# Side-chain edits in a minibinder designed against RecX

A tyrosine in a short loop, with leucines and an arginine from neighbouring helices close by, marked the binding site on regulatory protein RecX from a SAR116 cluster bacterium. The binder was a helical protein of 67 residues. Every structure and binding effect described here was a computational prediction, and none was measured.

Target sequence: MKAISETEKILENIGLKYLSKFETSEKQFKDFLWKKMLKINHELDQKEQDLLIKNILTKMKKLNYVNDSRYSELKSEQIFNTGGSKRMIIAKLTEKGIPESIIMNSLETLLKNNKSELISALIYIKKRRMGIFYSKNKNDNNPEELKKKWYGALARRGFSYDIVKKVLSIEDQFEAENIINRMKI

Starting design: SEIERLKAQIADVEAQQAEYGRVLRRLRASPSSTENQIAFVEGILRRLDAEYARLKRQLALAELEAQ

Backbone model:
């Protein structure tokens, strides 16, 4: 009991220090604690280790220091703001152990705030200087090859064909900028 | 002190959460409110929740280190 209590105190302190720096998912925090447990000199069996980590996670969840819904909202917005696709948001949140229902709620929240996937695709091509944001001043006489490259890049970013087609069909840079700026922030 | 500074920041966030919570209830009760107005205030409350959680985690660490 004393060895369990001492080990829990050490691991909880390490966990709290981590949480003071980062917003995390439940899975990410649990995996962090397991990694740190391997470095602690303890004599706990596997059952005791499982209980210890479960107790720390339960406590941090009760205190609202770890929250999958909050993580999902923050992360999905971060990915959107860097020009990430819906597919990319789903993949990254799934990797972090976020339940599908929470992920779908986060996607719905983006739409409610006028953060459509067309806008994230525009953010991406602006960042990468593609499509309407391409500034080529000399001797690029192969527009079909450029368009193929842009389709490929956007597809690799996870955008659907319909979104790629829409974003690359915009012919007015002011229109593109206005669409992005309607997001406000 | 660090602890006193964090407690003051937390109290400020709590006051803002209470204020915007009242605004949101008013908007939801009003037939003239738009979905965009409600979503805007909901966004403010989400950012305040994230700030509150961050400050609470920082306060917990500061209090632990002061022991």
């Amino acid at each position: 009991m004393k060895a369990i209590s001492e080990t829990e105190k050490i691991l909880e302190n390490i966990g709290l220090k981590y949480l003071s720096k980062f917003e995390t998912s439940e899975k990410q925090f649990k995996d962090f604690l397991w990694k740190k447990m391997l470095k602690i000199n303890h004599e706990l069996d596997q059952k005791e280790q499982d209980l210890l980590i479960k107790n720390i996670l339960t406590k941090m969840k009760k205190l609202n220091y770890v929250n999958d819904s909050r993580y999902s909202e923050l992360k999905s917005e971060q990915i959107f703001n860097t020009g990430g696709s819906k597919r990319m948001i789903i993949a990254k949140l799934t990797e972090k152990g976020i339940p599908e229902s929470i992920i779908m709620n986060s996607l719905e929240t983006l739409l409610k705030n006028n953060k459509s996937e067309l806008i994230s695709a525009l953010i991406y091509i602006k960042k990468r200087r593609m499509g309407i944001f391409y500034s080529k001043n000399k001797n690029d006489n192969n527009p079909e090859e450029l368009k193929k490259k842009w389709y490929g890049a956007l597809a690799r970013r996870g955008f659907s064909y319909d979104i790629v087609k829409k974003v690359l069909s915009i012919e007015d840079q002011f229109e593109a900028e206005n669409i992005i700026n309607r997001m406000k922030i | 002190s660090e602890i006193e500074r964090l407690k003051a920041q937390i109290a400020d966030v709590e006051a803002q959460q209470a204020e915007y919570g009242r605004v949101l209830r008013r908007l939801r009760a009003s037939p003239s409110s738009t979905e965009n107005q409600i979503a805007f205030v909901e966004g403010i409350l989400r950012r305040l929740d994230a700030e509150y959680a961050r400050l609470k985690r920082q306060l917990a660490l500061a209090e632990l280190e002061a022991q």

The binder met the target through its second helix. Binder R46, D49, A50 and A53 lay along target R70, E73 and L74. Binder R57, A60, L61 and L64 faced the loop tyrosine, Y65, and the target stretch from N13 to E23. Each mutant was built on the best design so far.

## 1. A50T+R57M

With A50T+R57M in place, the binder was predicted to greatly underperform the starting design. No reliable pose emerged. Binder A50 had rested on target L74. R57 had formed a salt bridge with target E23, hydrogen-bonded to the L19 backbone and packed against L19 and Y65. Methionine offered length without those polar bonds, although the bulkier threonine could also have contributed.

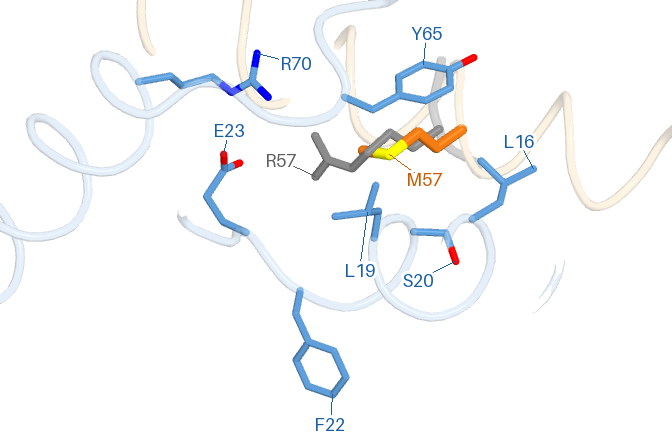
R57M near target L19, E23 and Y65, with the old side chain gray, the new one orange and target residues blue. Only one of the repeated predictions is pictured each time, with dashes for its possible hydrogen bonds; a bond that most other predictions lack is treated as absent in the text.

## 2. R57Q

Much weaker binding was computed for R57Q alone. The binder again could not be placed with confidence. Glutamine could donate hydrogen bonds but was shorter and neutral, suggesting that the reach and charge needed to pair with target E23 mattered.

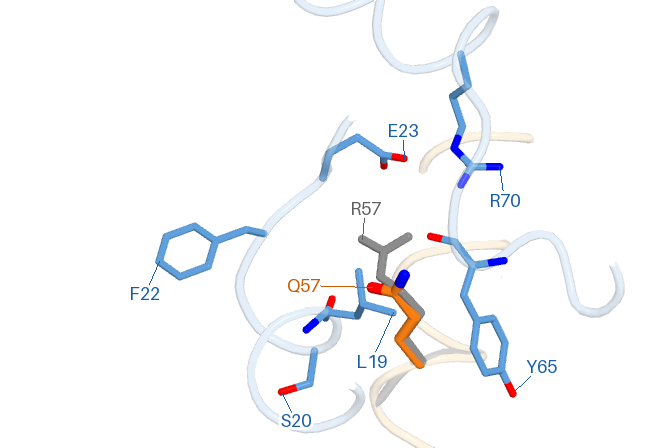
R57Q, laid onto the earlier design's pose, near target L19, E23 and Y65.

## 3. E35P+F40R

Modelling E35P+F40R suggested better binding, and both edits were carried forward. Neither original residue had held a steady target contact. Afterwards, P35 still had none and R40 only grazed target K184, so the contacts did not explain the gain.

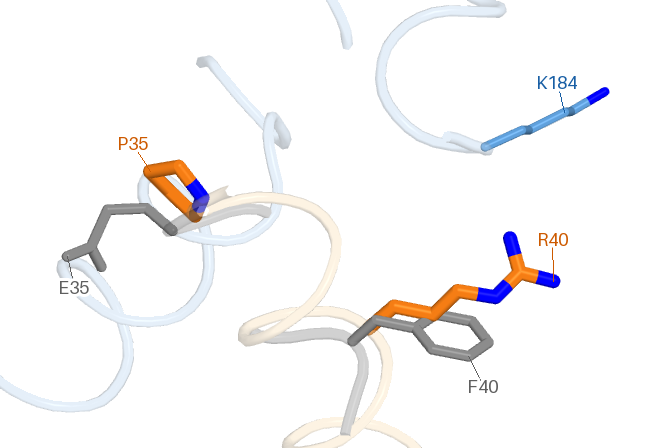
F40R and E35P, with target K184.

## 4. N36Q+A50E+R57Y

With N36Q+A50E+R57Y, the binder was predicted to fall far below the best design so far. Its pose was uncertain. Binder N36 had only skimmed target N114 and I185, but A50E put a charge where alanine had packed on target R70 and L74. R57Y removed the partner of target E23, a plausible cause given mutant 2.

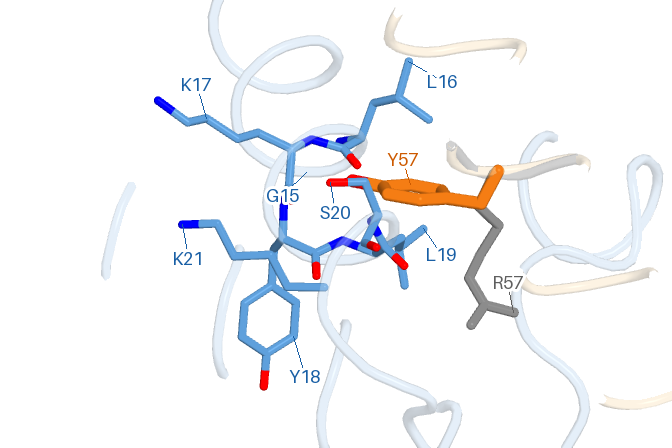
R57Y, laid onto the earlier design's pose, near target L16, L19 and S20.

## 5. R57K

Essentially unaltered binding was computed for R57K, which was not adopted. Lysine kept the salt bridge to target E23 and hydrogen-bonded to the backbones of L19 and Y65, while binder A50, A60 and L61 lost some packing. A long, positively charged side chain apparently sufficed, even close to the like charge of target R70.

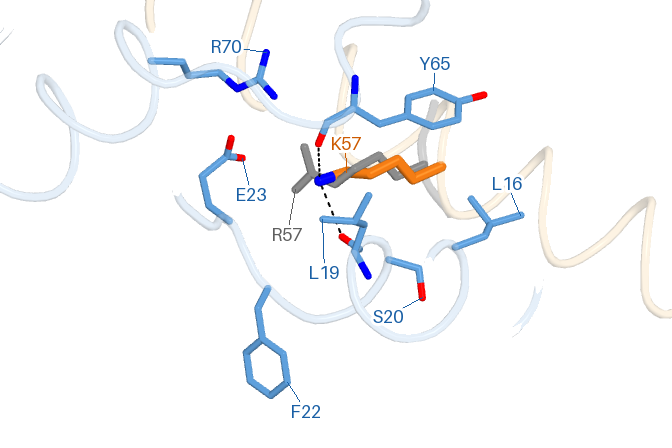
R57K among target L19, E23, Y65 and R70.

## 6. R46K+K56N

Modelling R46K+K56N suggested poorer binding. Binder R46 had packed against target E73, whereas lysine only brushed E73 and T109. Position 56 made marginal contact with target Y65 before and after. Lost packing at 46 was the likelier cause, though the edits were not separated.

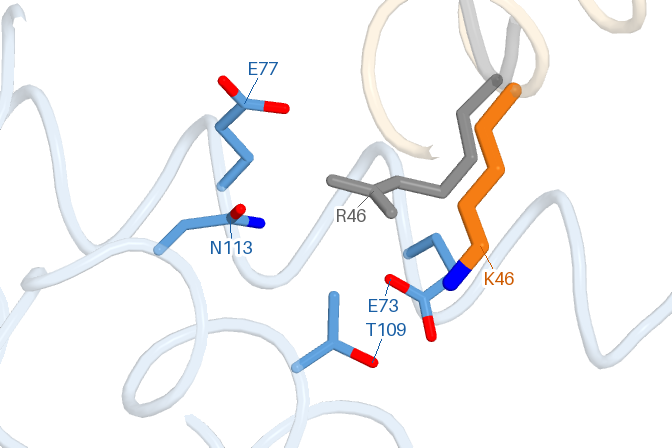
R46K near target E73, E77, T109 and N113.

## 7. N36S

With N36S in place, the binder was predicted to roughly match the best design so far, which was retained. Asparagine had lightly touched target N114 and I185, and serine skimmed only N114. Shortening this loosely engaged side chain seemed to cost little.

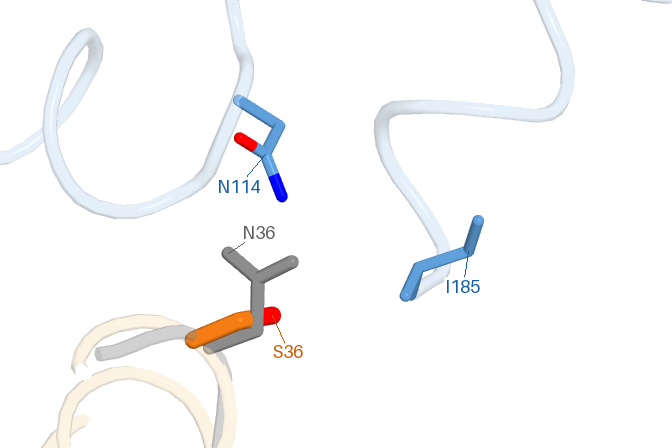
N36S beside target N114 and I185.

## 8. G21A

About the same binding was computed for G21A, and it was not kept. The position lay in the binder's first helix, without steady target contact in either form. Alanine generally favors helices more than glycine does, but no benefit showed.

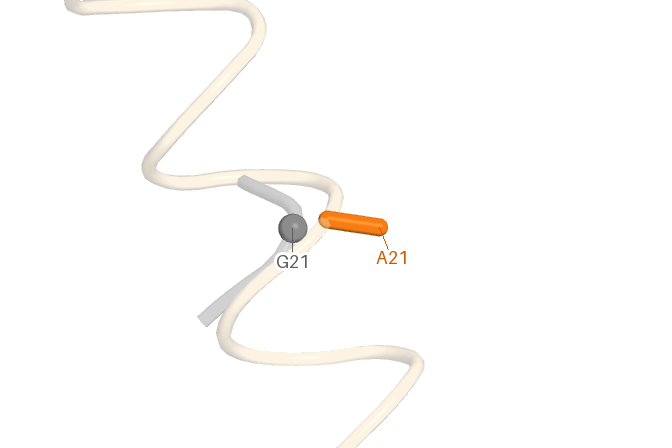
G21A, with no target residue close enough to draw.

## 9. A39S+R46Y+L64E

Modelling A39S+R46Y+L64E suggested far poorer binding. No dependable pose was found. Binder A39 had sat at the fringe of target K112 and N113, R46 had packed on target E73, and L64 on target N13. Disturbing both packing contacts may have been responsible, but no edit could be singled out.

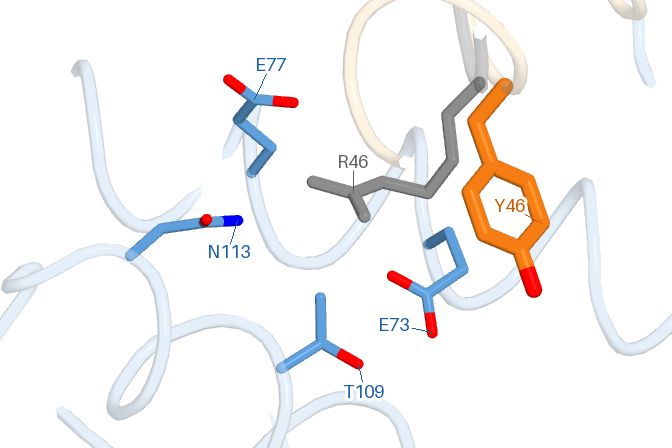
R46Y near target E73, E77, T109 and N113.

## 10. N36L+A39P+R57L

The N36L+A39P+R57L mutant was predicted to underperform the best design so far by a wide margin. L36 and P39 gained packing on target N114 and K112, respectively. L57 lay against target L16, L19, S20 and Y65 without the salt bridge or backbone hydrogen bond, and binder A50 and A60 lost packing. Nonpolar contact apparently could not replace the charge, although a proline within the helix may also have hurt.

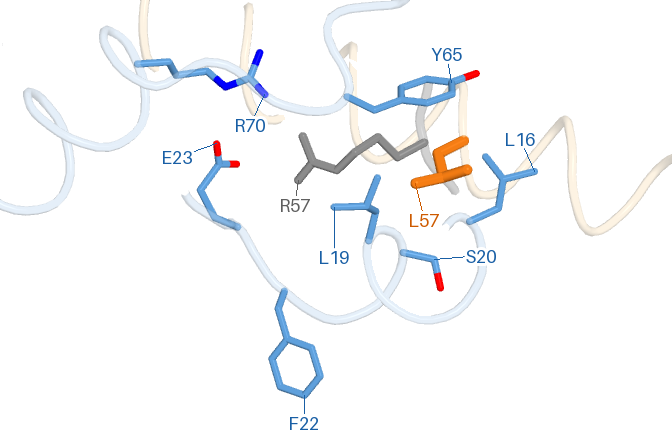
R57L among target L16, L19, S20, E23 and Y65.

## 11. K56E+Q58L+L64T

Far weaker binding was computed for K56E+Q58L+L64T. The model could not settle on a pose. Binder K56 and Q58 had been only loosely in touch with target Y65 and S20, whereas L64 had packed on target N13. The shorter threonine may have given up that contact, though the charge reversal at 56 was another candidate.

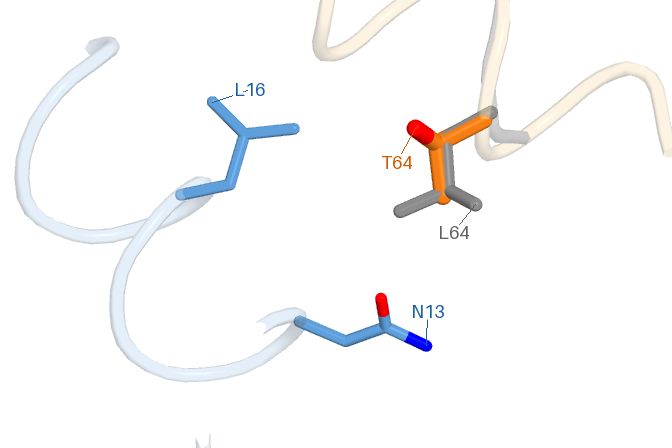
L64T, laid onto the earlier design's pose, near target N13 and L16.

## 12. A53W

Modelling A53W suggested much better binding, and this mutant became the best design so far. Alanine had scarcely reached target N64 and R70. Tryptophan packed against both and against Y65, probably filling open space with a broad ring suited to tyrosine and arginine neighbours. Binder A39, R57 and Q58 gained packing on target N113, E23 and S20, respectively, while R46 moved from target E73 to T109 and N113.

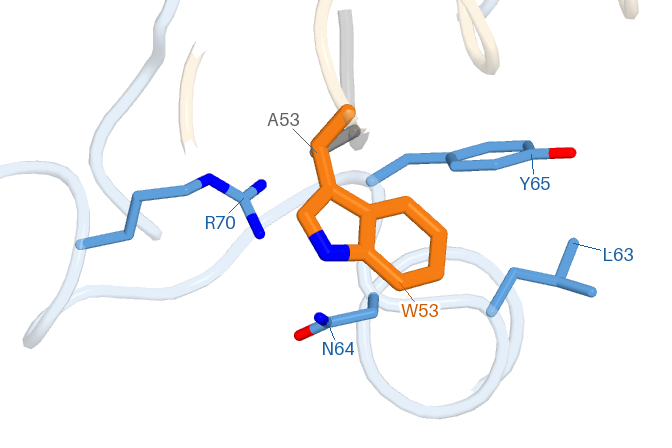
A53W with target L63, N64, Y65 and R70.

## 13. A39N+R46Y+R57W

With A39N+R46Y+R57W, the binder was predicted to do far worse than the best design so far. It lacked a trustworthy pose. Binder A39 had packed on target N113, and R46 had hydrogen-bonded to it. Both were altered, yet losing the positive charge at 57, opposite target E23, could have been enough.

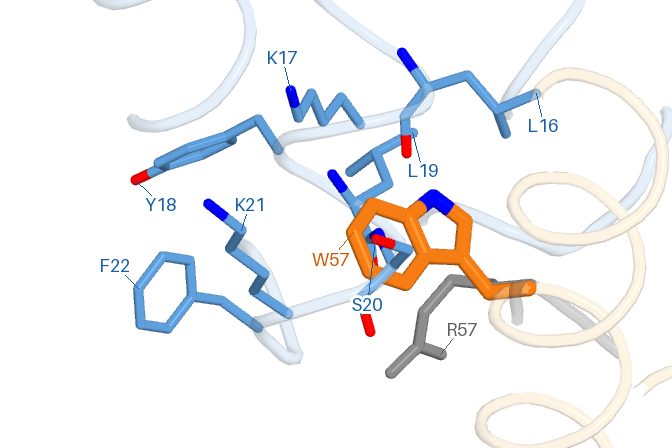
R57W, laid onto the earlier design's pose, near target L16, L19 and S20.

## 14. Q58Y

Weaker binding was computed for Q58Y. Glutamine had packed on target S20, which tyrosine hardly reached. The rigid ring seemed less able than the flexible glutamine to settle against this small polar residue.

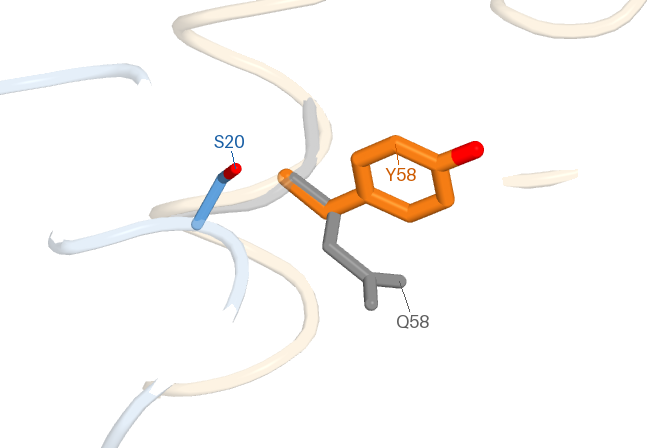
Q58Y beside target S20.

## 15. N36L+R46F+L64W

Modelling N36L+R46F+L64W suggested better binding, and all three edits were carried forward. L36 traded a hydrogen bond to target N114 for packing on N113 and N114. F46 left target T109 and N113 to lie against R70, E73 and L74. Where leucine had packed only on target N13, W64 covered K9, E12, N13 and L16 and hydrogen-bonded to N13.

Binder R40 also gained hydrogen bonds to target N113, A39 shifted from N113 to K112, and A60 lost target L16. Broader packing on the target's helices probably helped, but the credit could not be divided among the edits.

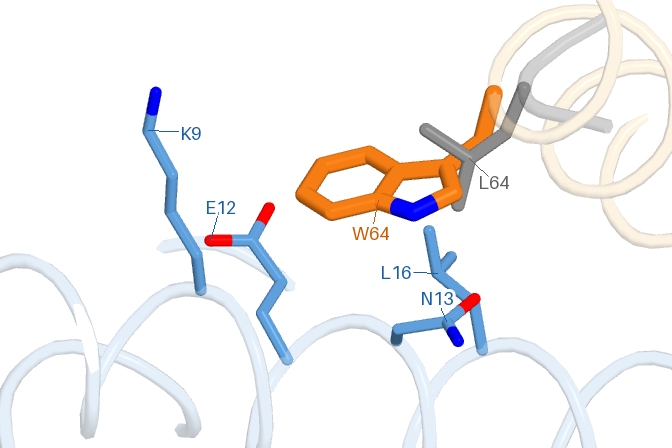
L64W with target K9, E12, N13 and L16.

## 16. K56Q+R57V+L61Y

With K56Q+R57V+L61Y, the binder was predicted to trail the best design so far considerably. Position 56 remained marginal. V57 touched target L19, S20 and Y65 but lost the salt bridge and backbone hydrogen bond, and Y61 kept target L16 and K17 but not S20. Binder R40 lost its bonds to target N113, and W64 its packing on E12. New packing by binder A50 and A60 apparently did not compensate.

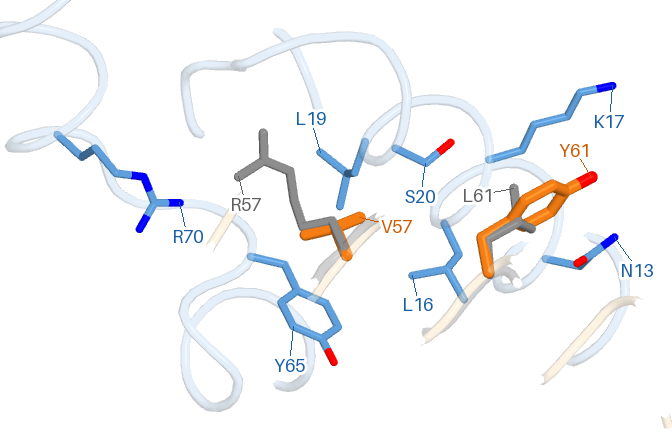
R57V and L61Y near target L16, K17, L19, S20 and Y65.

## 17. R57N+A60E+E65F

Much weaker binding was computed for R57N+A60E+E65F. No pose could be assigned reliably. Binder E65 had only grazed target K17. Asparagine could not replace the salt bridge to target E23, and glutamate put a larger, charged group where binder A60 had rested on target Y65. Either loss could have contributed.

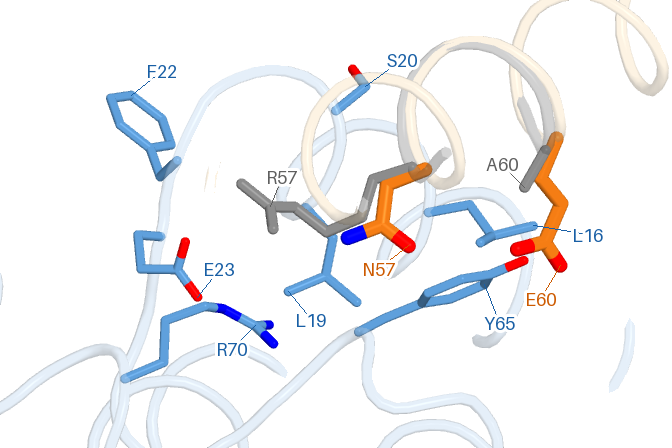
R57N and A60E, laid onto the earlier design's pose, near target L19, E23 and Y65.

## What the predictions favored

The best design overall was mutant 15, carrying E35P+N36L+F40R+R46F+A53W+L64W. It had a confidently modelled interface and was predicted to bind far better than the start.

Final design: SEIERLKAQIADVEAQQAEYGRVLRRLRASPSSTPLQIARVEGILFRLDAEYWRLKRQLALAEWEAQ

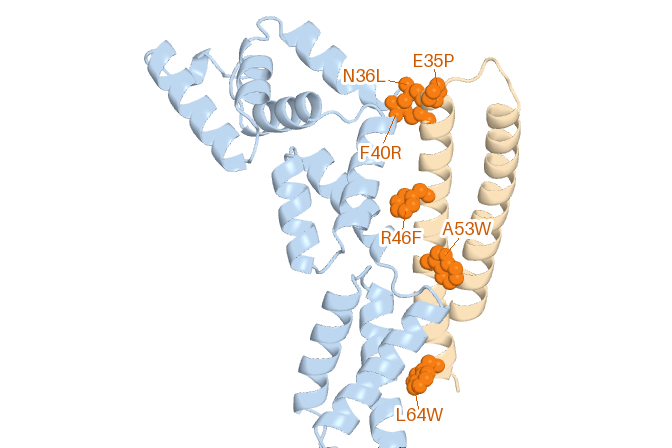
The final complex, with the target pale blue, the binder pale orange and side chains that differ from the start as orange spheres.

The predictions favored a long, positive side chain at binder position 57, either arginine or lysine, to reach target E23 and the L19 backbone. Tryptophan at 53, against target N64, Y65 and R70, gave the clearest single gain. F46 on target R70, E73 and L74, W64 on the helix around target N13, and L36 on target N113 and N114 were favored as a group. Between the large rings, the binder kept alanines at 50 and 60 and leucine at 61. Around them, binder R40 hydrogen-bonded near target N113 and the target's C-terminus, while binder E42 and R47 formed salt bridges with target K112 and E77.

Above all, the predictions argued against a neutral residue at 57, and less strongly against tyrosine at 58. Larger residues at 50 or 60, lysine or tyrosine at 46, and glutamate or threonine at 64 appeared only in poorer mutants, though always alongside other edits.